# Reading a minibinder interface on porphobilinogen deaminase

The binder covered a patch of bacterial porphobilinogen deaminase, an enzyme of heme biosynthesis, where an exposed sheet and its loops lay beside a helix. In this 66-residue minibinder, the first strand paired with the edge of that sheet, and the second helix lay across its face.

Target sequence: MLSPLNHKLTEMAVRAERAFLRRLEGGCQVPIAAHASFHEGGLTLAGMVAELDGRNVVRGEVLGSGEEAEELGVRLAEELLARGADNILRNIYGK

Starting binder: SGPAILRKPARLVRRFIPEIERRLGPSVLGEINGDIDFSVEVADDDEFDRAFLDYVRLVNELNAQQ

All structures and binding outcomes here were computed, and none was measured.

## The sheet face and the paired strand

Round 1 tried R7M+D49V+F52Y. Binder R7 had paired with target I32 and formed a salt bridge with E25, binder D49 had bridged to target R59, and binder F52 had covered target P31, I32, A33, M48, V49 and A50. Here is what the edits did to predicted affinity: they lowered it sharply. No reliable pose emerged. Removing charge partners while adding a hydroxyl to a greasy patch may have been too much.

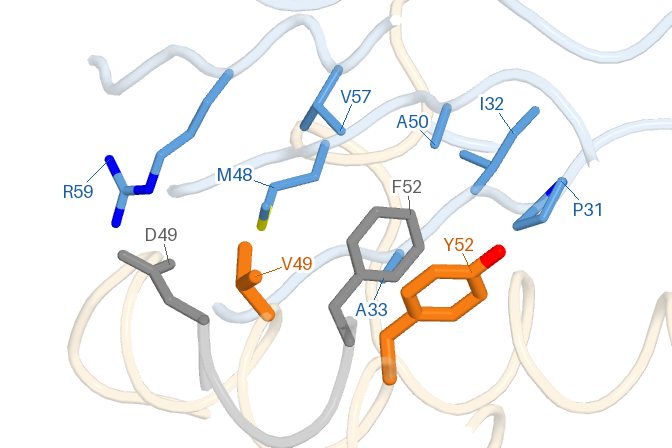
F52Y and D49V, laid onto the earlier pose near target P31, A33, M48 and R59, with old side chains gray, new ones orange and target residues blue. Only one of the repeated predictions is pictured each time, with dashes for its possible hydrogen bonds; the text follows the consensus of the predictions, so the two can differ.

Round 2 tested P3F+K8Q on the starting design. Binder P3 had made a backbone hydrogen bond to target H35, and binder K8 had grazed target C28. With these edits, the complex was predicted to be far more stable, and this became the best design so far. Binder F3 only brushed the target, but Q8 settled against target P31, and binder R11 gained a hydrogen bond to target Q29. A better-seated strand may explain the gain, though neither edit was tested alone.

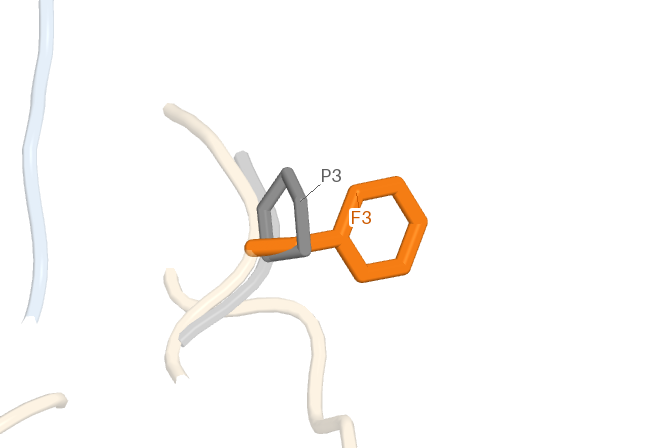
P3F, with no target residue close enough to be drawn.

Round 3 brought R11Y+N33V+D45E. Binder R11 and D45 had hydrogen-bonded to target Q29 and H35 respectively, with D45 also near the like-charged target E61, while binder N33 had skimmed target C28. Should these edits be adopted, the model said, the target would be held far more weakly. The binder's placement became uncertain. Losing R11's polar tip or extending an acid toward target E61 could have contributed.

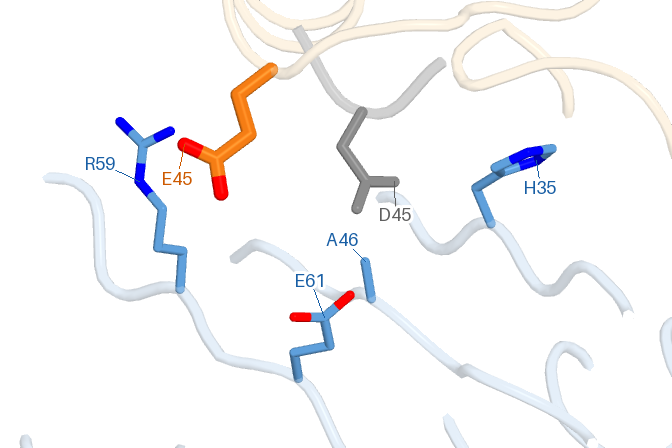
D45E beside target H35, A46, R59 and E61.

Round 4 combined L6K+D35P+D44N. Binder L6 had lightly touched target I32 and A33, binder D35 had rested on target C28, and binder D44 had grazed target H35. Introducing the edits greatly decreased predicted affinity. No convincing complex was found. Proline lacks a backbone amide hydrogen and may have disrupted the binder's third strand, while lysine put a charge in place of a hydrophobic side chain.

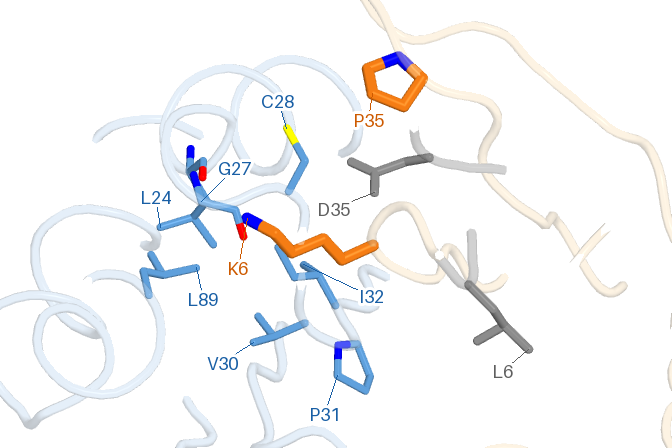
L6K and D35P, laid onto the earlier pose near target C28, V30, P31 and I32.

Round 5 tried L6F+D35Y, placing aromatic rings where the binder had brushed target I32 and A33 and leaned on target C28. Predicted binding deteriorated severely. The model again could not place the binder with confidence, so crowding by the rings was only a guess.

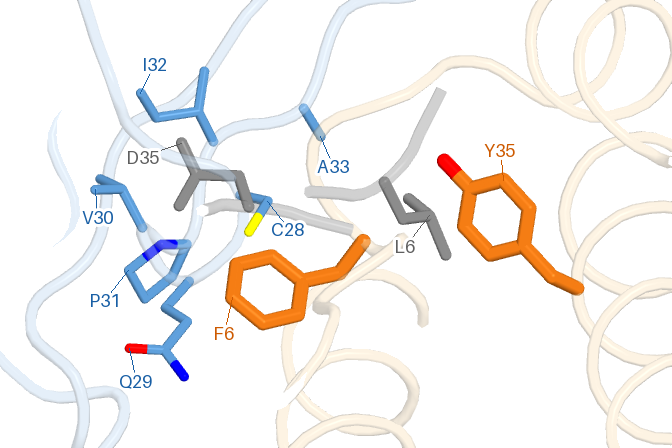
L6F and D35Y near target C28, Q29, P31, I32 and A33.

Round 6 made A4P+I5V+D49F. Binder A4 had lain against target H35, and binder I5 had touched target R18 and L21 while pairing with A34. Binder D49 had contacted target M48 and bridged to R59. The edits cut predicted affinity steeply, leaving no dependable pose. Proline could have distorted the paired strand, and phenylalanine, like valine earlier, offered target R59 no opposite charge.

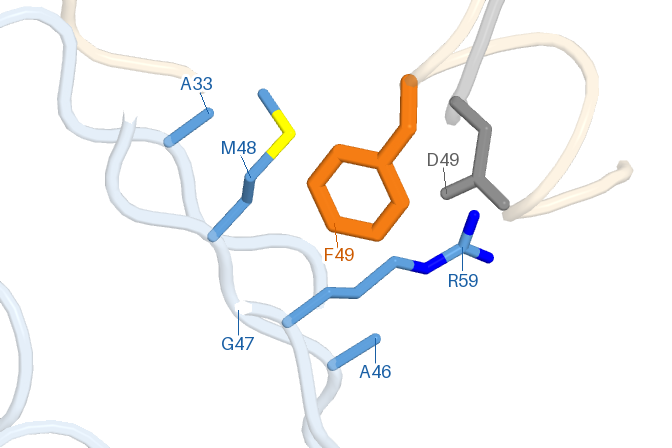
D49F near target A46, M48 and R59.

## The loops and rim around the sheet

Round 7 tested L6H+V56F+N60R. Binder L6 had skimmed target I32 and A33, binder V56 had sat on target P31, and binder N60 had hydrogen-bonded to the backbone of target L52. With these edits, the modelled complex was much less stable. New contacts did form: binder H6 bonded to the target I32 backbone, binder F56 spread over target C28 through P31, and binder R60 bonded to target Q29. But the pose shifted, breaking the backbone pairing of binder R7 with target I32. The larger side chains may have levered the binder out of position.

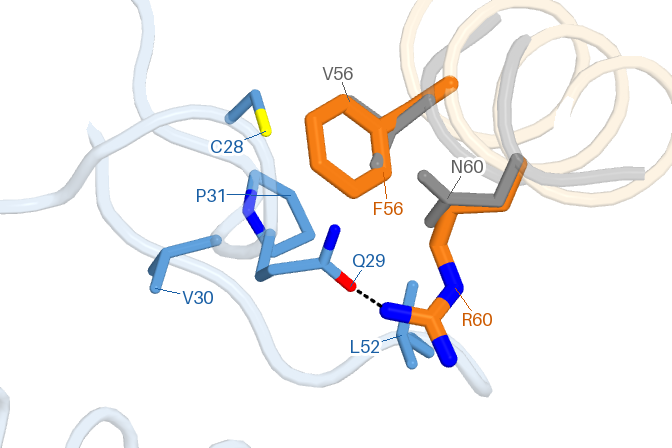
V56F and N60R near target C28, Q29, V30, P31 and L52, with the old binder laid onto the new pose.

Round 8 paired A4M+R11W, replacing the binder residues that had rested on target H35 and hydrogen-bonded to target Q29. The target was predicted to be held much more loosely. Both new side chains made only glancing contact, and binder R7, Q8 and D49 lost their packing against target I32, P31 and M48 respectively. Both aromatic replacements of R11 had now accompanied large losses, suggesting a poor fit for rings there.

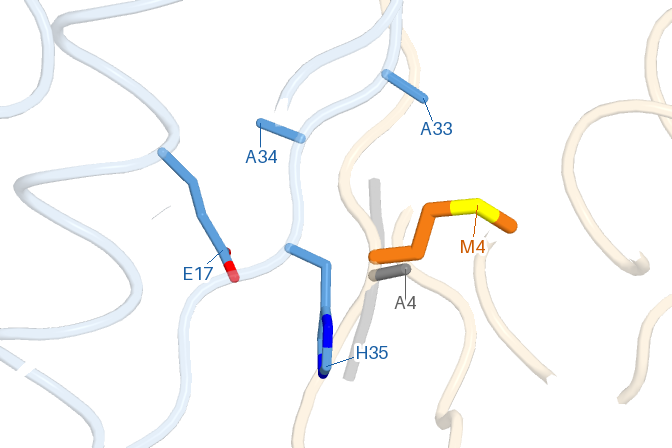
A4M beside target E17, A33, A34 and H35.

Round 9 introduced D49E+Y55M. Binder D49 had touched target M48 and R59, forming a salt bridge with the latter, while binder Y55 had no lasting target contact. The edits increased predicted affinity and were carried forward. Binder E49 kept the bridge and the M48 contact, M55 stayed clear of the target, and binder L53 now reached target M48, although R11 lost its hydrogen bond. The longer acid may have let the helix settle while preserving the charge pair, but M55 could also have helped indirectly.

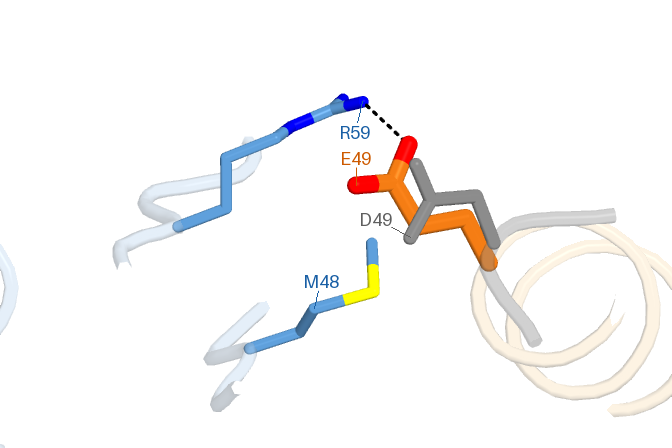
D49E with target M48 and R59.

Round 10 tried I5H+F52L. Binder I5 had nestled against target E17 and L21 while pairing with A34, and binder F52 had spanned target P31, I32, A33, M48 and A50. Predicted binding deteriorated greatly. Binder H5 kept those contacts and added a hydrogen bond to target E17, but the new leucine reached only target A33 and M48. A new polar bond apparently could not make up for reduced hydrophobic coverage.

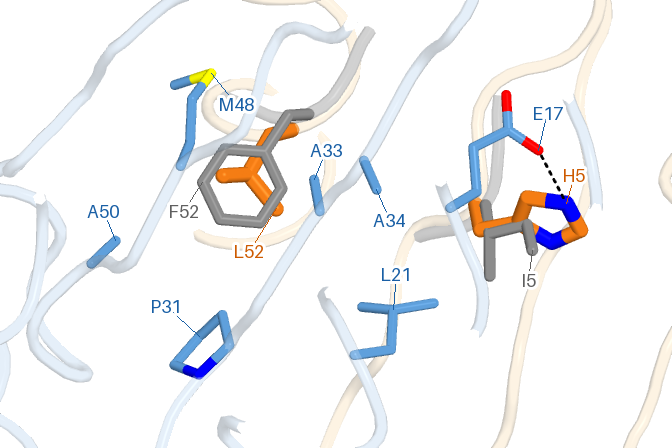
I5H and F52L among target E17, L21, P31, A33, M48 and A50.

Round 11 tested N33Q+D45H. In the best design so far, binder N33 had hydrogen-bonded to target E25, and binder D45 had bonded to target H35 while lying near E61. The edits left predicted affinity about unchanged and were not kept. Binder Q33 merely grazed target C28, whereas H45 retained the H35 bond, shed the charge repulsion and touched target T44 and A46. A loss and a gain may have cancelled.

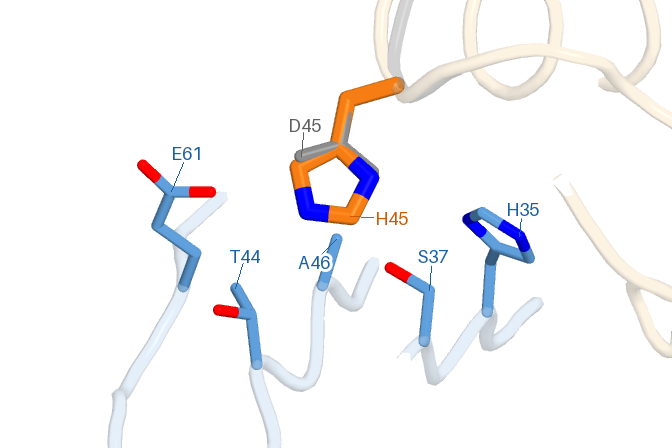
D45H near target H35, T44, A46 and E61.

Round 12 combined I32T+D35N+N60A. Binder I32 had made no consistent contact, binder D35 had brushed target C28, and binder N60 had bonded to the target L52 backbone. With the edits, the complex was predicted to be more stable, making this the best design so far. Binder T32 grazed target E25, N35 met target Q29, and A60 gave up the hydrogen bond. Binder P9 and L12 closed onto target L52, and binder R7 regained its salt bridge with target E25. Less bulk beside the loop and less negative charge near E25 were both plausible causes.

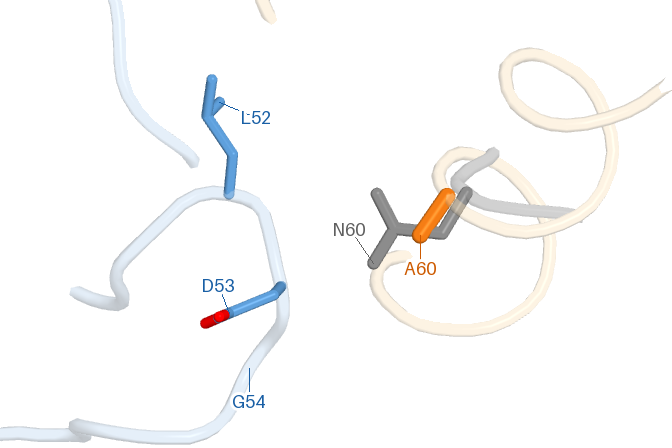
N60A beside target L52, D53 and G54.

## The first strand and the helix's aromatic residues

Round 13 made L6R+P9A+V42T. Binder L6 had skimmed target I32 and A33, binder P9 had fitted against target Q29, V30 and L52, and binder V42 had touched target H35. Were these edits adopted, the predicted hold on the target would be far weaker. No trustworthy pose was obtained. Each edit reduced hydrophobic character, and losing proline may also have loosened the strand.

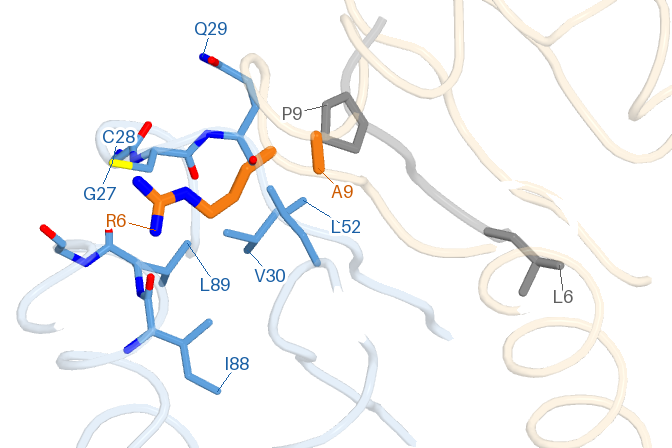
L6R and P9A, laid onto the earlier pose near target C28, Q29, V30 and L52.

Round 14 tried A4M+F48L. Binder A4 had touched target H35, and binder F48 had covered target A33, A34, H35, A46 and M48. Introducing the pair left predicted affinity roughly unchanged, and it was not adopted. Binder L48 retained only target H35, while M4 reached both A33 and H35, perhaps filling space the ring had vacated. Methionine was thus tolerable here, which cast more suspicion on R11W in round 8.

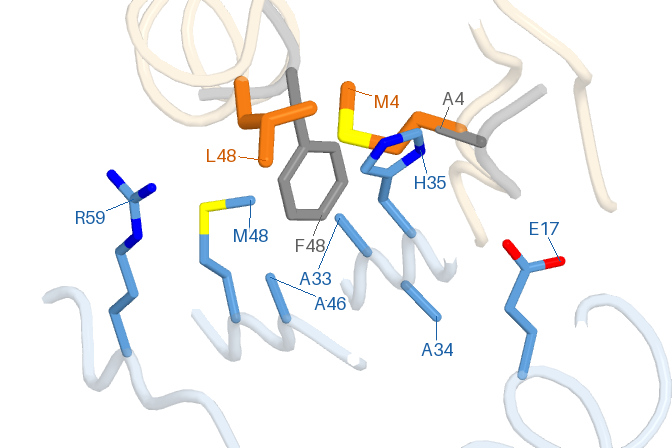
F48L and A4M around target A33, A34, H35, A46 and M48.

Round 15 tested L6M+Q8K. Binder L6 had lightly contacted target I32 and A33, and binder Q8 had rested on target P31. Predicted binding worsened greatly. Yet binder M6 lay against target A33 and K8 still met target P31. Binder P9 left target L52, but it had also done so in round 14, so the contacts did not explain the drop. Notably, Q8K undid part of round 2, and every L6 replacement had accompanied a large loss.

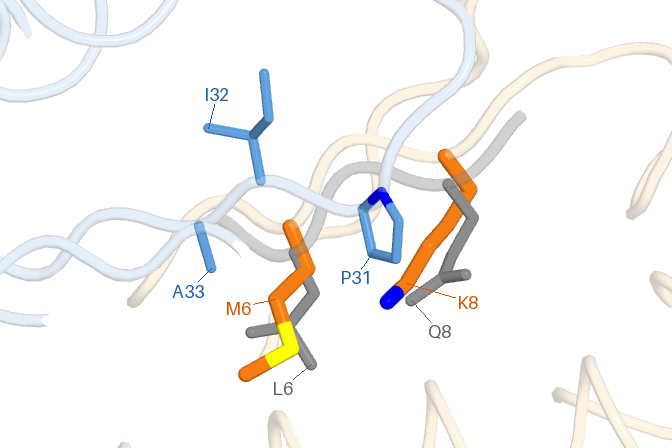
L6M and Q8K beside target P31, I32 and A33.

Round 16 brought A4V+R7I+F48L. Binder A4 and F48 had both met target H35, with F48 extending across the sheet. Binder R7 had touched target L21, paired with I32 and bridged to E25. The edits lowered predicted affinity substantially. Binder V4 still touched target H35, and L48 reached target H35, A46 and M48. Binder I7 preserved the packing and pairing but not the salt bridge, and binder N33 also lost its bond to target E25. Since F48L had been tolerated alongside A4M, leaving E25 without these partners was a likely cause, though V4 might also have compensated less well.

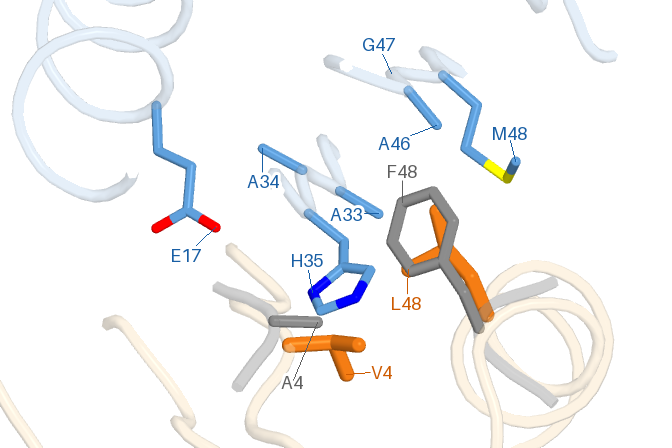
F48L and A4V near target A33, H35, A46 and M48.

Round 17 paired D44V+F48Y. Binder D44 had grazed target H35, and binder F48 had covered the sheet around target A33, A46 and M48. The complex was expected to be about as stable as before, so the edits were set aside. Binder V44 made no steady contact, while Y48 kept most of the packing and hydrogen-bonded to the target G47 backbone. That bond may only have repaid the cost of taking a hydroxyl out of water.

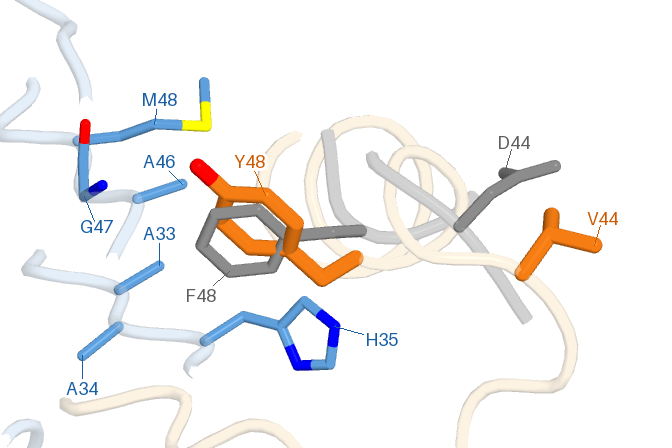
F48Y and D44V near target A33, H35, A46, G47 and M48.

Round 18 tried G2R+F52Y. Binder G2 had brushed target H35, and binder F52 had covered target P31, I32, A33, M48 and A50. With these edits, the target was predicted to be held more weakly. Binder R2 found no steady partner. Binder Y52 kept the packing and bonded to the backbone of target P31 and A50, but binder Q8 and P9 lost contact with target P31 and L52 respectively. Accommodating the hydroxyl may have nudged the neighboring strand.

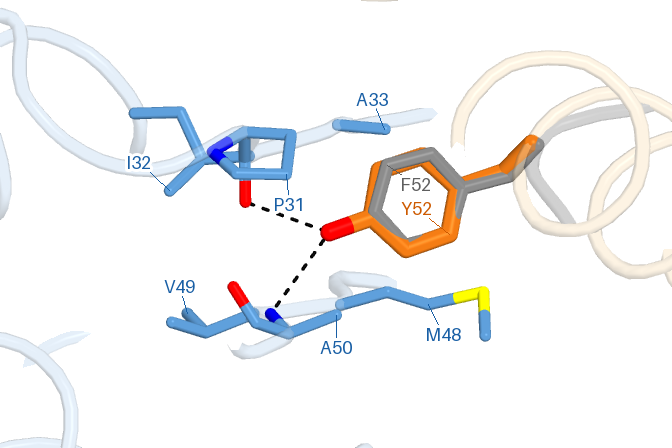
F52Y among target P31, I32, A33, M48, V49 and A50.

Round 19 tested F52R+V56I, changing the binder's ring over the hydrophobic patch and its valine on target P31. Introducing the edits decreased predicted affinity. Binder I56 reached target G54 as well as P31, but binder R52 covered only target A33 and M48 and brought a positive charge near target R59. Poorer coverage and repulsion probably both contributed.

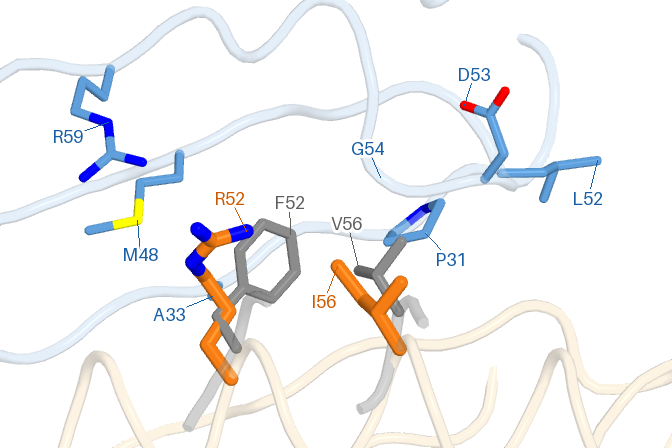
F52R and V56I near target P31, A33, M48, G54 and R59.

## What the target wanted from a binder

The best design overall came from round 12. It carried P3F+K8Q, D49E+Y55M and I32T+D35N+N60A, had a confidently modelled interface, and was predicted to bind far better than the start.

Final binder: SGFAILRQPARLVRRFIPEIERRLGPSVLGETNGNIDFSVEVADDDEFERAFLDMVRLVAELNAQQ

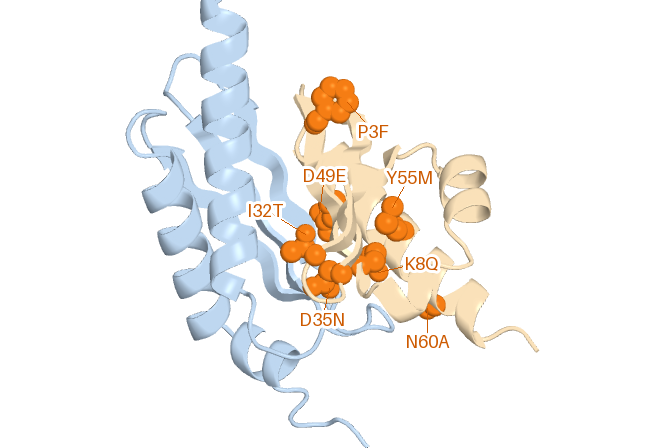
The whole final complex, with the target pale blue, the binder pale orange and side chains that differ from the start as orange spheres.

The predictions favored a first strand paired through binder I5 and R7 with target A34 and I32, with isoleucine against the target helix. They favored opposite charges on either side: arginine at binder position 7 for target E25, and an acid at 49, glutamate in the best design, for target R59.

On the sheet face, the predictions favored phenylalanine at binder position 52, where tyrosine, leucine and arginine all accompanied losses. Position 48 was more forgiving, accepting tyrosine, or leucine alongside M4. Near the loops, they favored binder Q8 and V56 against target P31, binder P9 and L12 against target L52, a neutral amide at binder position 35 and a small residue at 60.

Because edits always came in groups, individual blame remained an inference. Still, the predictions argued against replacing binder L6, adding prolines at 4 or 35, placing rings at 11, crowding 56 and 60, or removing either salt bridge. Extra hydrogen bonds did not rescue designs that gave up hydrophobic coverage or strand pairing.